The target is a bacterial four-helix bundle protein: MDFRDLDVWNLSMDLVEDVYKVTKALPKSEMFGLIDQMRRASISIPSNIAEGNGRQHSREYINFLYIALGSLLELITQTELARRLDYISSEQSLLITEKCTTINKMLRALIRAIKKDRVR

The starting design is a 91-residue minibinder: DALDELQKAFDELKKDGDLSKSDLKALLAIVGKLFVQLVQPFRKMVANDDDDDKIEEVYDKMIPFLELQEEINDYEEKKYAKDAEKAKKKQ

Predicted complex (target, then binder):
């Protein structure tokens, strides 16, 4: 199955676009700080989904999905920080974090499906 | 546990009616601090290729903090939407 067919990959690509749009509101002094960190974390999510999908062994696939979950948590933290610093509105924060929550549910479901296919 | 106490605190403050921006920021700071305390161990366990069940257990503890954070932000967004609409009608 090509990773481009995965709903979670497509939604995570949409998340990257949202992060780039929202981080335009941050001050330019954050270009190499919070802006860079949020964008890197967002890119890491679809990147690790795609890399895991290309692996032959389900254990490797699951591990890349856990790495993607870690990047999702990092992005959530950074988004809330941007919100608390008043760089972004509660609406902009929710745009990112609601998508993160949906992706989290999809990644967890995917991990459970992969584990179900493995002999214990 | 701390999450249950935070949820109860948020629910009680909503009942009192006028949850200030300062109150919301204080709640978010506490939720965020507790959440961050779980993120580092999670990432370390993944990097160390620890047992999947233990990784999942830590992750499951984080999800309710994310949900509470979204509730608080949603409350604030809806409150400001009402305030903006009232200000518009006073024109």
């Amino acid at each position: 199955m090509d990773f481009r067919d995965l709903d979670v990959w497509n939604l995570s690509m949409d998340l990257v676009e949202d992060v780039y749009k929202v981080t335009k509101a941050l001050p330019k002094s954050e270009m190499f700080g919070l802006i860079d960190q949020m964008r890197r974390a967002s890119i890491s999510i679809p990147s690790n989904i795609a890399e895991g999908n290309g692996r032959q062994h389900s254990r490797e696939y699951i591990n890349f999905l856990y790495i993607a979950l870690g990047s999702l948590l990092e992005l959530i933290t950074q988004t809330e920080l941007a919100r608390r610093l008043d760089y972004i509105s509660s609406e902009q924060s929710l745009l990112i974090t609601e998508k993160c929550t949906t992706i989290n549910k999809m990644l967890r479901a995917l991990i459970r499906a992969i584990k179900k296919d493995r002999v214990r | 546990d701390a999450l249950d106490e935070l949820q109860k605190a948020f629910d009680e403050l909503k009942k009192d009616g006028d949850l200030s921006k300062s109150d919301l920021k204080a709640l978010l700071a506490i939720v965020g601090k507790l959440f961050v305390q779980l993120v580092q161990p999670f990432r370390k366990m993944v990097a160390n290729d620890d047992d999947d069940d233990k990784i999942e257990e830590v992750y499951d503890k984080m999800i309710p903090f994310l949900e509470l954070q979204e509730e608080i932000n949603d409350y604030e967004e809806k409150k400001y939407a009402k305030d903006a609409e009232k200000a518009k009608k006073k024109q």

The binder lays its second and third helices along a helical face of the target. There, the target's Tyr66, Leu69, Leu73 and Ile76 offer nonpolar surface, bordered by charged residues such as Arg59, Glu74, Glu80, Arg83, Arg108 and Lys115. Every structure and outcome here is computed, and none has been measured at the bench. Each step edits the baseline, the best binder so far, which is replaced only when a variant improves on it.

Problem: What happens on changing aspartate 53 to tyrosine, at a third-helix position that only grazes the target's Lys115?

Solution: Predicted affinity falls, and the variant has no reliable pose. So faint a contact does not explain the loss.

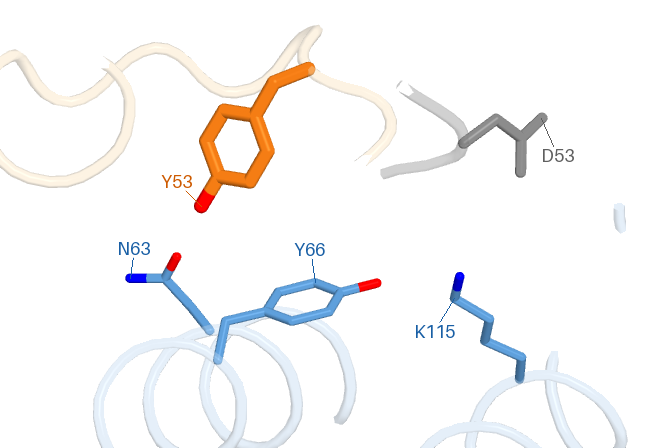
Aspartate 53 to tyrosine, overlaid on the baseline pose near the target's Asn63, Tyr66 and Lys115, with the old side chain gray, the new one orange and target residues blue. Only one of the repeated predictions is pictured each time, with dashes for its possible hydrogen bonds; the description keeps to bonds found in a majority of the models.

Problem: Take phenylalanine 42 to isoleucine, isoleucine 55 to methionine and isoleucine 63 to valine. They respectively rest on the target's Leu69, Gly70 and Leu73, lean on its Tyr66, and brush its Asn104 and Arg108. How does the trio fare?

Solution: The variant is expected to be a much weaker binder, with no dependable placement. Nonpolar packing may be shape-sensitive here, but no single edit can be blamed.

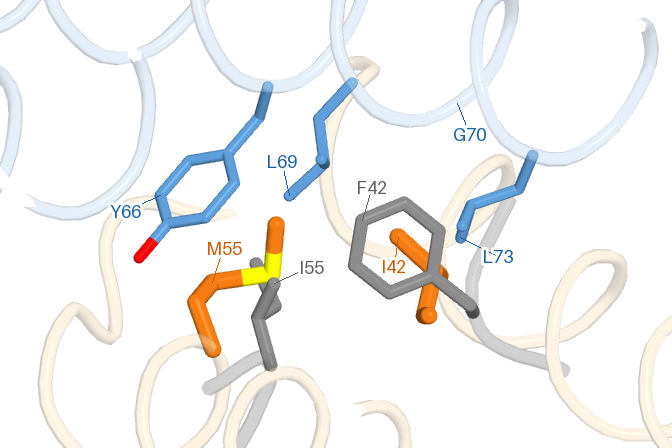
Phenylalanine 42 to isoleucine and isoleucine 55 to methionine, with the target's Tyr66, Leu69, Gly70 and Leu73.

Problem: What about phenylalanine 42 to threonine alone, on that same second-helix contact with the target's Leu69, Gly70 and Leu73?

Solution: Predicted affinity drops, and the pose becomes uncertain. Glycine leaves a hollow on a helix surface, which a broad ring probably covers better than a short side chain.

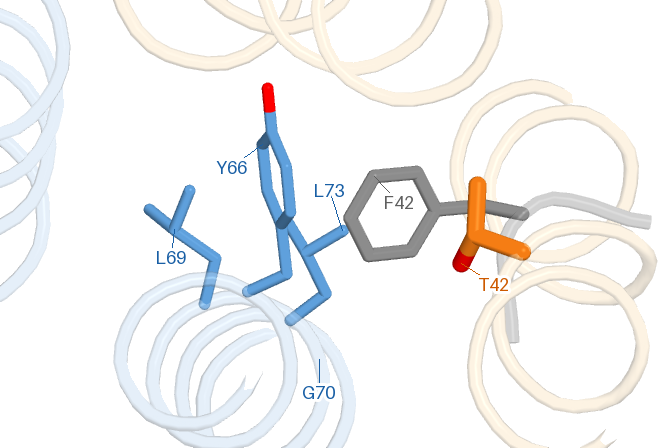
Phenylalanine 42 to threonine, with the target's Tyr66, Leu69, Gly70 and Leu73.

Problem: Binder Val46 sits against the target's Tyr66 and Ile67. What follows from valine 46 to asparagine?

Solution: Predicted affinity falls sharply, and no convincing complex emerges. An amide likely pays to shed water on this greasy patch without finding hydrogen bonds in return.

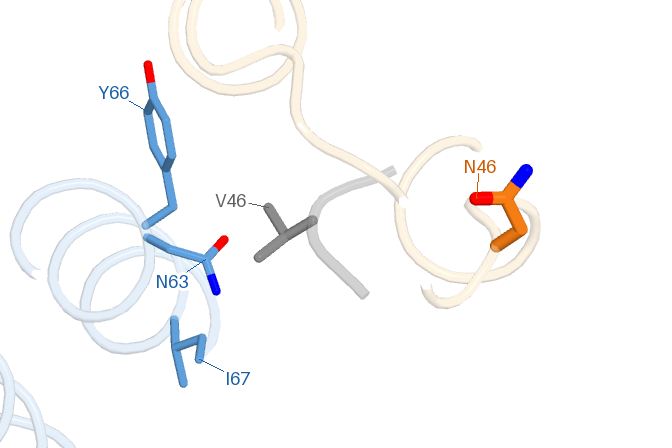
Valine 46 to asparagine, overlaid on the baseline pose beside the target's Asn63, Tyr66 and Ile67.

Problem: Binder Val39, in the second helix, touches the target's Leu73. What does valine 39 to leucine do?

Solution: Predicted affinity rises, making this the baseline. Leu39 meets the same partner, so the gain may come from a snugger fit or leucine's greater preference for helices.

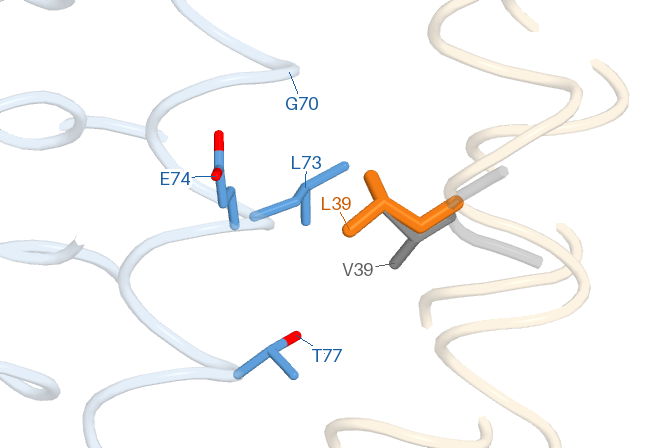
Valine 39 to leucine, with the target's Gly70, Leu73, Glu74 and Thr77.

Problem: Consider aspartate 49 to glycine, glutamine 69 to leucine and glutamate 85 to alanine. The binder's loop residue Asp49 forms a salt bridge and a backbone hydrogen bond with the target's Arg59, Gln69 lies against its Glu80, and Glu85 has no lasting partner. What results?

Solution: A far weaker binder is expected, without a trustworthy pose. Losing the salt bridge and loosening the loop is one plausible cause, though the edits are not separated.

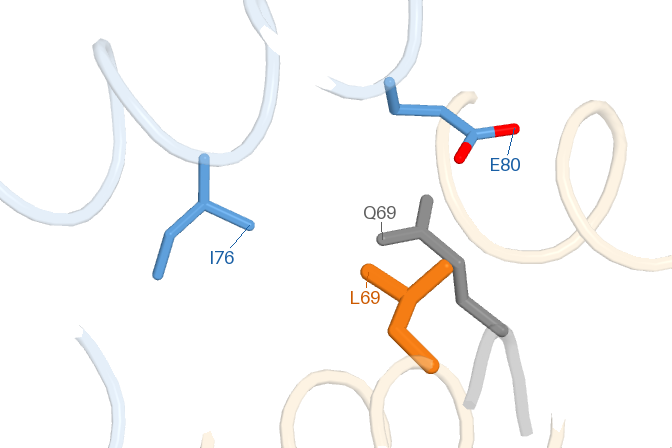
Glutamine 69 to leucine, with the target's Ile76 and Glu80.

Problem: Binder Glu56 hydrogen-bonds and packs with the target's Tyr66 and pairs with its Arg108. How does glutamate 56 to glutamine compare?

Solution: Predicted affinity declines. Gln56 keeps the hydrogen bond but loses the packing and salt bridge, while the binder's Phe42 and Asp52 add contacts. The neutral amide may simply fit this spot less well.

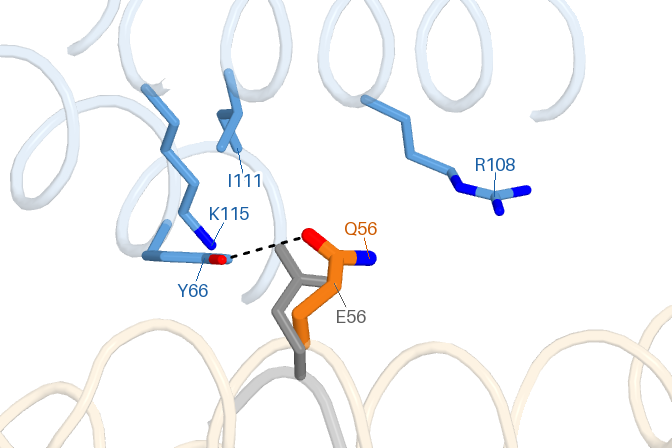
Glutamate 56 to glutamine, with the target's Tyr66, Arg108, Ile111 and Lys115.

Problem: Next come lysine 25 to serine, glutamine 69 to leucine and glutamate 70 to isoleucine. Lys25 bridges to the target's Asp86, Gln69 meets its Glu80, and Glu70 has no steady contact. What is their joint effect?

Solution: The variant is expected to be a stronger binder, and all three edits carry forward. Ser25 hydrogen-bonds to the target's Arg84, while Leu69 and Ile70 pack on its Glu80. Binder Phe42 trades the target's Leu69 and Leu73 for Tyr66. Removing an acid near Glu80 may help, but the credit is shared.

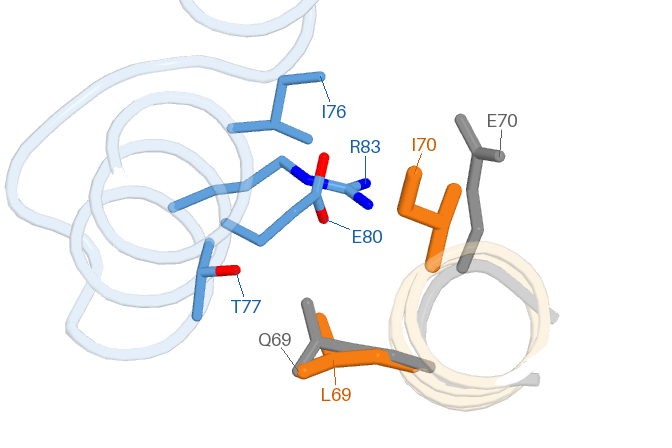
Glutamine 69 to leucine and glutamate 70 to isoleucine, with the old binder overlaid on the new pose near the target's Ile76, Thr77, Glu80 and Arg83.

Problem: What comes of leucine 24 to histidine, arginine 43 to lysine and isoleucine 55 to serine? The old residues respectively skim the target's Arg84, pair with its Glu74 and rest on its Tyr66.

Solution: Predicted affinity goes down. His24 has no steady partner, Lys43 and Ser55 keep their predecessors' partners, and binder Asp49 loses the target's Arg59 and Asn63. That loss, or serine's smaller surface, could be responsible.

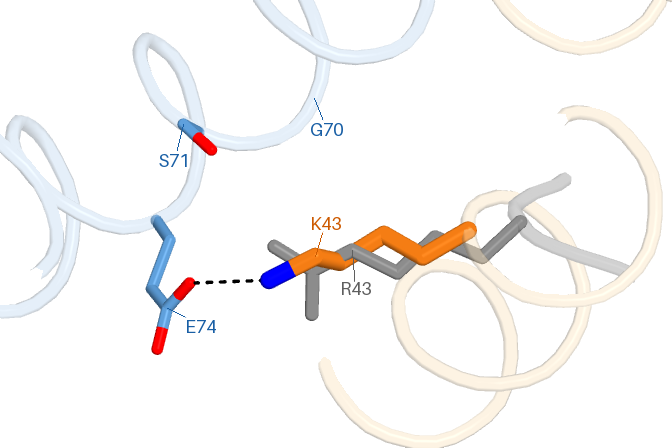
Arginine 43 to lysine, with the target's Gly70, Ser71 and Glu74.

Problem: Try serine 25 to aspartate, aspartate 49 to valine and isoleucine 70 to asparagine. Ser25 bonds to the target's Arg84, Asp49 holds its Arg59 and Asn63, and Ile70 covers its Glu80. Where does this lead?

Solution: Predicted affinity plunges, with no settled pose. Both variants that replace Asp49 fare badly, which suggests its charge matters, although each includes other edits.

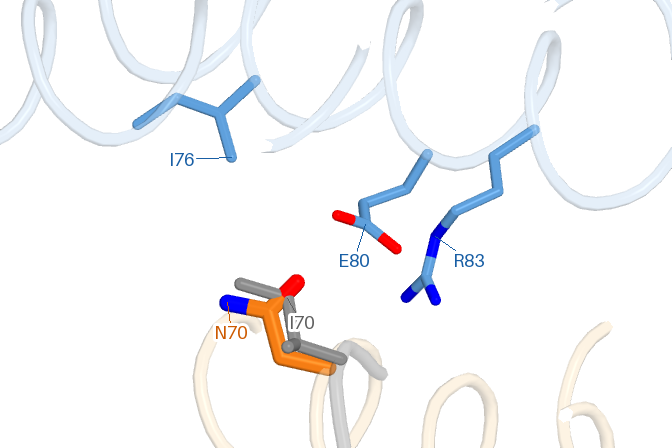
Isoleucine 70 to asparagine, overlaid on the baseline pose by the target's Ile76, Glu80 and Arg83.

Problem: Binder Tyr80, late in the third helix, makes no regular contact. What does tyrosine 80 to lysine change?

Solution: A stronger binder is expected, and it becomes the baseline. Lys80 forms a salt bridge with the target's Asp86, likely securing this edge, even though binder Ser25 and Leu28 let go of the target's Arg84.

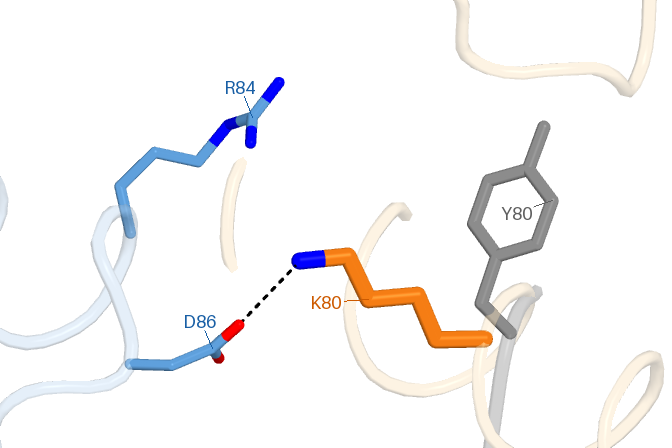
Tyrosine 80 to lysine, with the target's Arg84 and Asp86.

Problem: Nearby, binder Glu77 pairs with the target's Arg83. What is the effect of glutamate 77 to glutamine?

Solution: Predicted affinity falls steeply. Gln77 merely grazes the target's Ser90, and the binder's Leu66 and Asn73 each lose a contact. With size nearly unchanged, the missing charge is the likely cause.

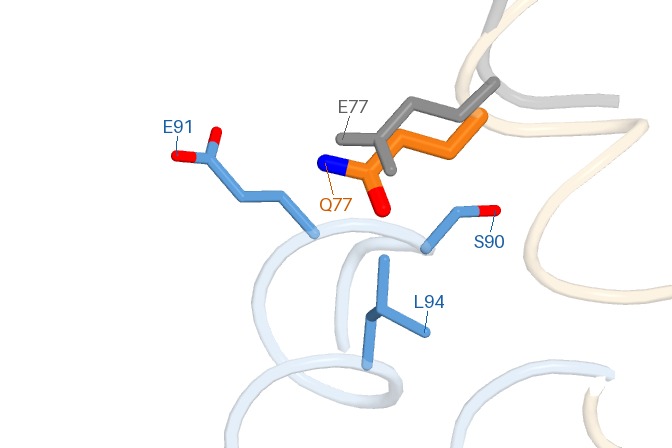
Glutamate 77 to glutamine, with the old binder overlaid on the new pose near the target's Ser90, Glu91 and Leu94.

Problem: Binder Ala29, in the second helix, has no consistent partner. How does alanine 29 to aspartate turn out?

Solution: It is expected to be a much weaker binder. Asp29 gains a salt bridge to the target's Arg84, but the pose shifts, and the binder's Val46, Asp52 and Leu66 lose contacts. The new pairing may cost more elsewhere than it earns.

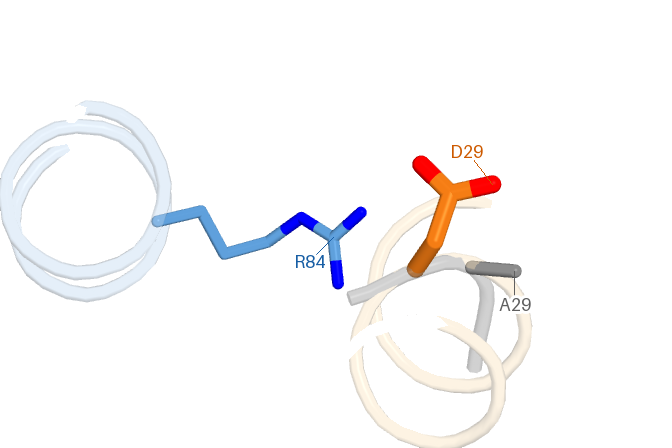
Alanine 29 to aspartate, with the old binder overlaid on the new pose beside the target's Arg84.

Problem: Now combine alanine 29 to aspartate, valine 36 to tyrosine and leucine 66 to valine. Only Leu66 has steady contacts, with the target's Leu73, Ile76 and Thr77. What happens?

Solution: Predicted affinity rises, and the baseline takes all three. Tyr36 packs on the target's Glu74, and Val66 keeps its Leu73 and Ile76. Asp29 now has no steady partner, so the other edits may favor a pose in which it is tolerated.

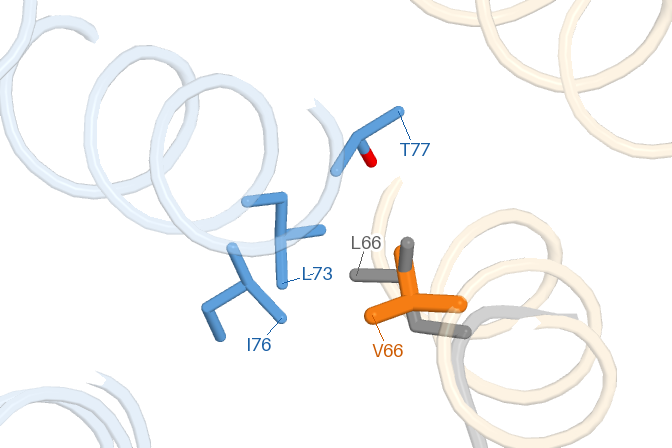
Leucine 66 to valine, with the target's Leu73, Ile76 and Thr77.

Problem: What of leucine 19 to phenylalanine, at a loop position with no lasting target contact?

Solution: Predicted affinity is essentially unchanged, and the baseline stays. Phe19 also finds no partner, which probably explains the indifference.

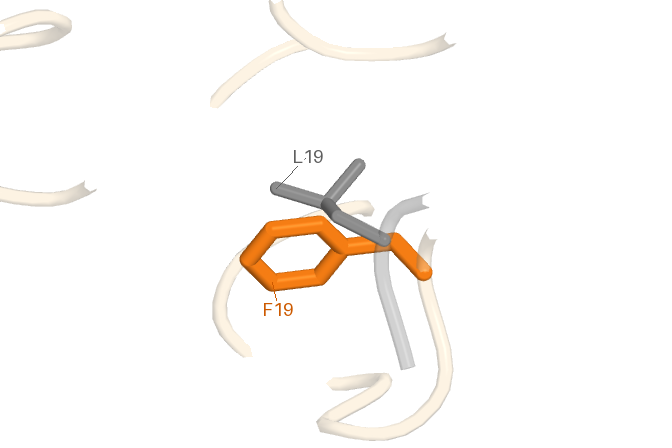
Leucine 19 to phenylalanine, with no target residue near enough to draw.

Problem: Binder Phe42 now lies on the target's Tyr66 and Gly70. How does phenylalanine 42 to leucine perform?

Solution: Predicted affinity falls a long way. Leu42 hardly reaches either partner, and binder Val46 loses the target's Tyr66. New salt bridges elsewhere do not compensate, suggesting that the ring's size and shape matter beyond its greasiness.

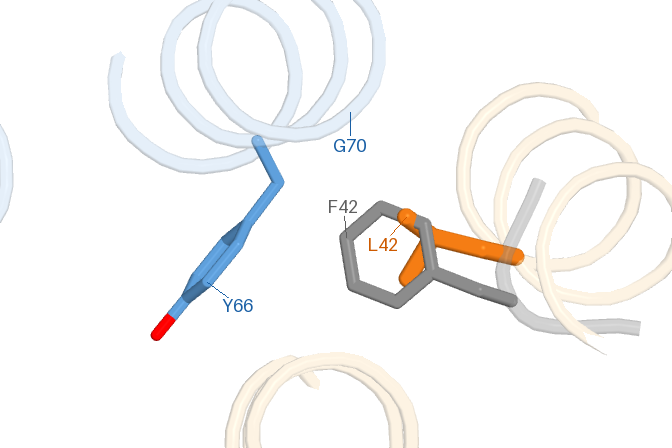
Phenylalanine 42 to leucine, with the target's Tyr66 and Gly70.

Problem: Binder Glu56 now bonds and packs with the target's Tyr66 and bridges to its Lys115. What about glutamate 56 to serine?

Solution: Predicted affinity holds about level, so Glu56 remains. Ser56 instead hydrogen-bonds to the target's Arg108. Charge therefore seems dispensable in this baseline, and the contacts leave unclear why glutamine fared worse earlier.

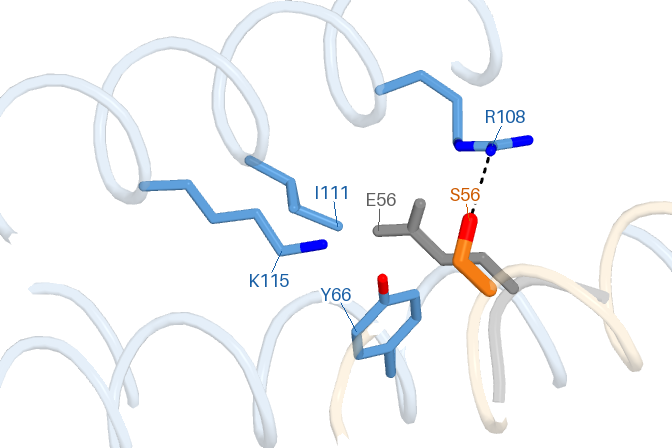
Glutamate 56 to serine, with the target's Tyr66, Arg108, Ile111 and Lys115.

Problem: Binder Tyr36 rests on the target's Glu74. What does tyrosine 36 to lysine bring?

Solution: The variant is expected to be a weaker binder. Despite its opposite charge, Lys36 makes no steady contact, so the ring's packing probably serves better.

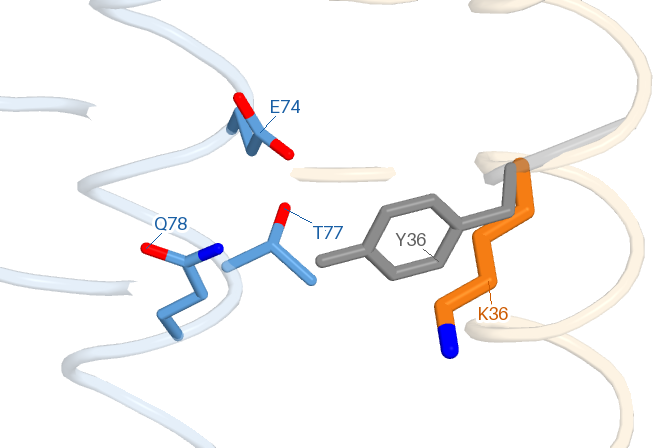
Tyrosine 36 to lysine, with the target's Glu74, Thr77 and Gln78.

The best design comes from step 14, has a confidently modelled interface, and is expected to be a far stronger binder than the start: DALDELQKAFDELKKDGDLSKSDLSALLDIVGKLFYQLLQPFRKMVANDDDDDKIEEVYDKMIPFVELLIEINDYEEKKKAKDAEKAKKKQ

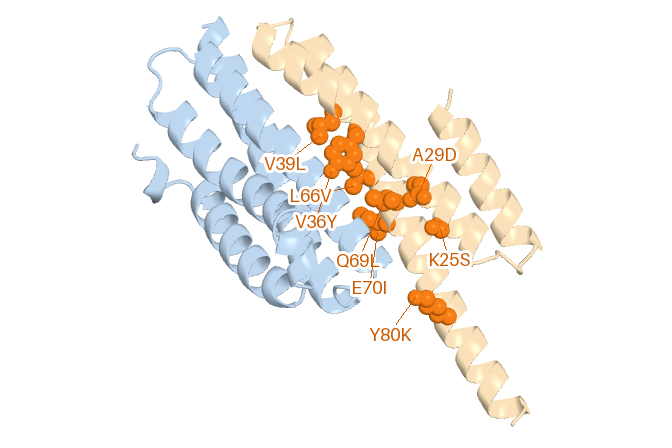
The final complex, with the target pale blue, the binder pale orange and side chains that differ from the start as orange spheres.

The predictions favor a nonpolar center on the binder: an aromatic ring at 42 over the target's Tyr66 and Gly70, a hydrophobic residue at 46, leucine at 39, and tyrosine over lysine at 36. The binder's Phe35, Tyr59, Met62, Ile63 and Val66 surround the target's Leu73, while Leu69 and Ile70 extend the packing toward its Thr77 and Glu80, though none of these is tested alone.

At the edges, the predictions favor complementary charges: binder Glu77 for the target's Arg83, Lys80 for its Asp86 and, less certainly, Asp49 for its Arg59. They argue against shrinking the binder's Phe42, making position 46 polar, neutralizing Glu77, putting tyrosine at 53, or adding a salt bridge that displaces the rest of the interface.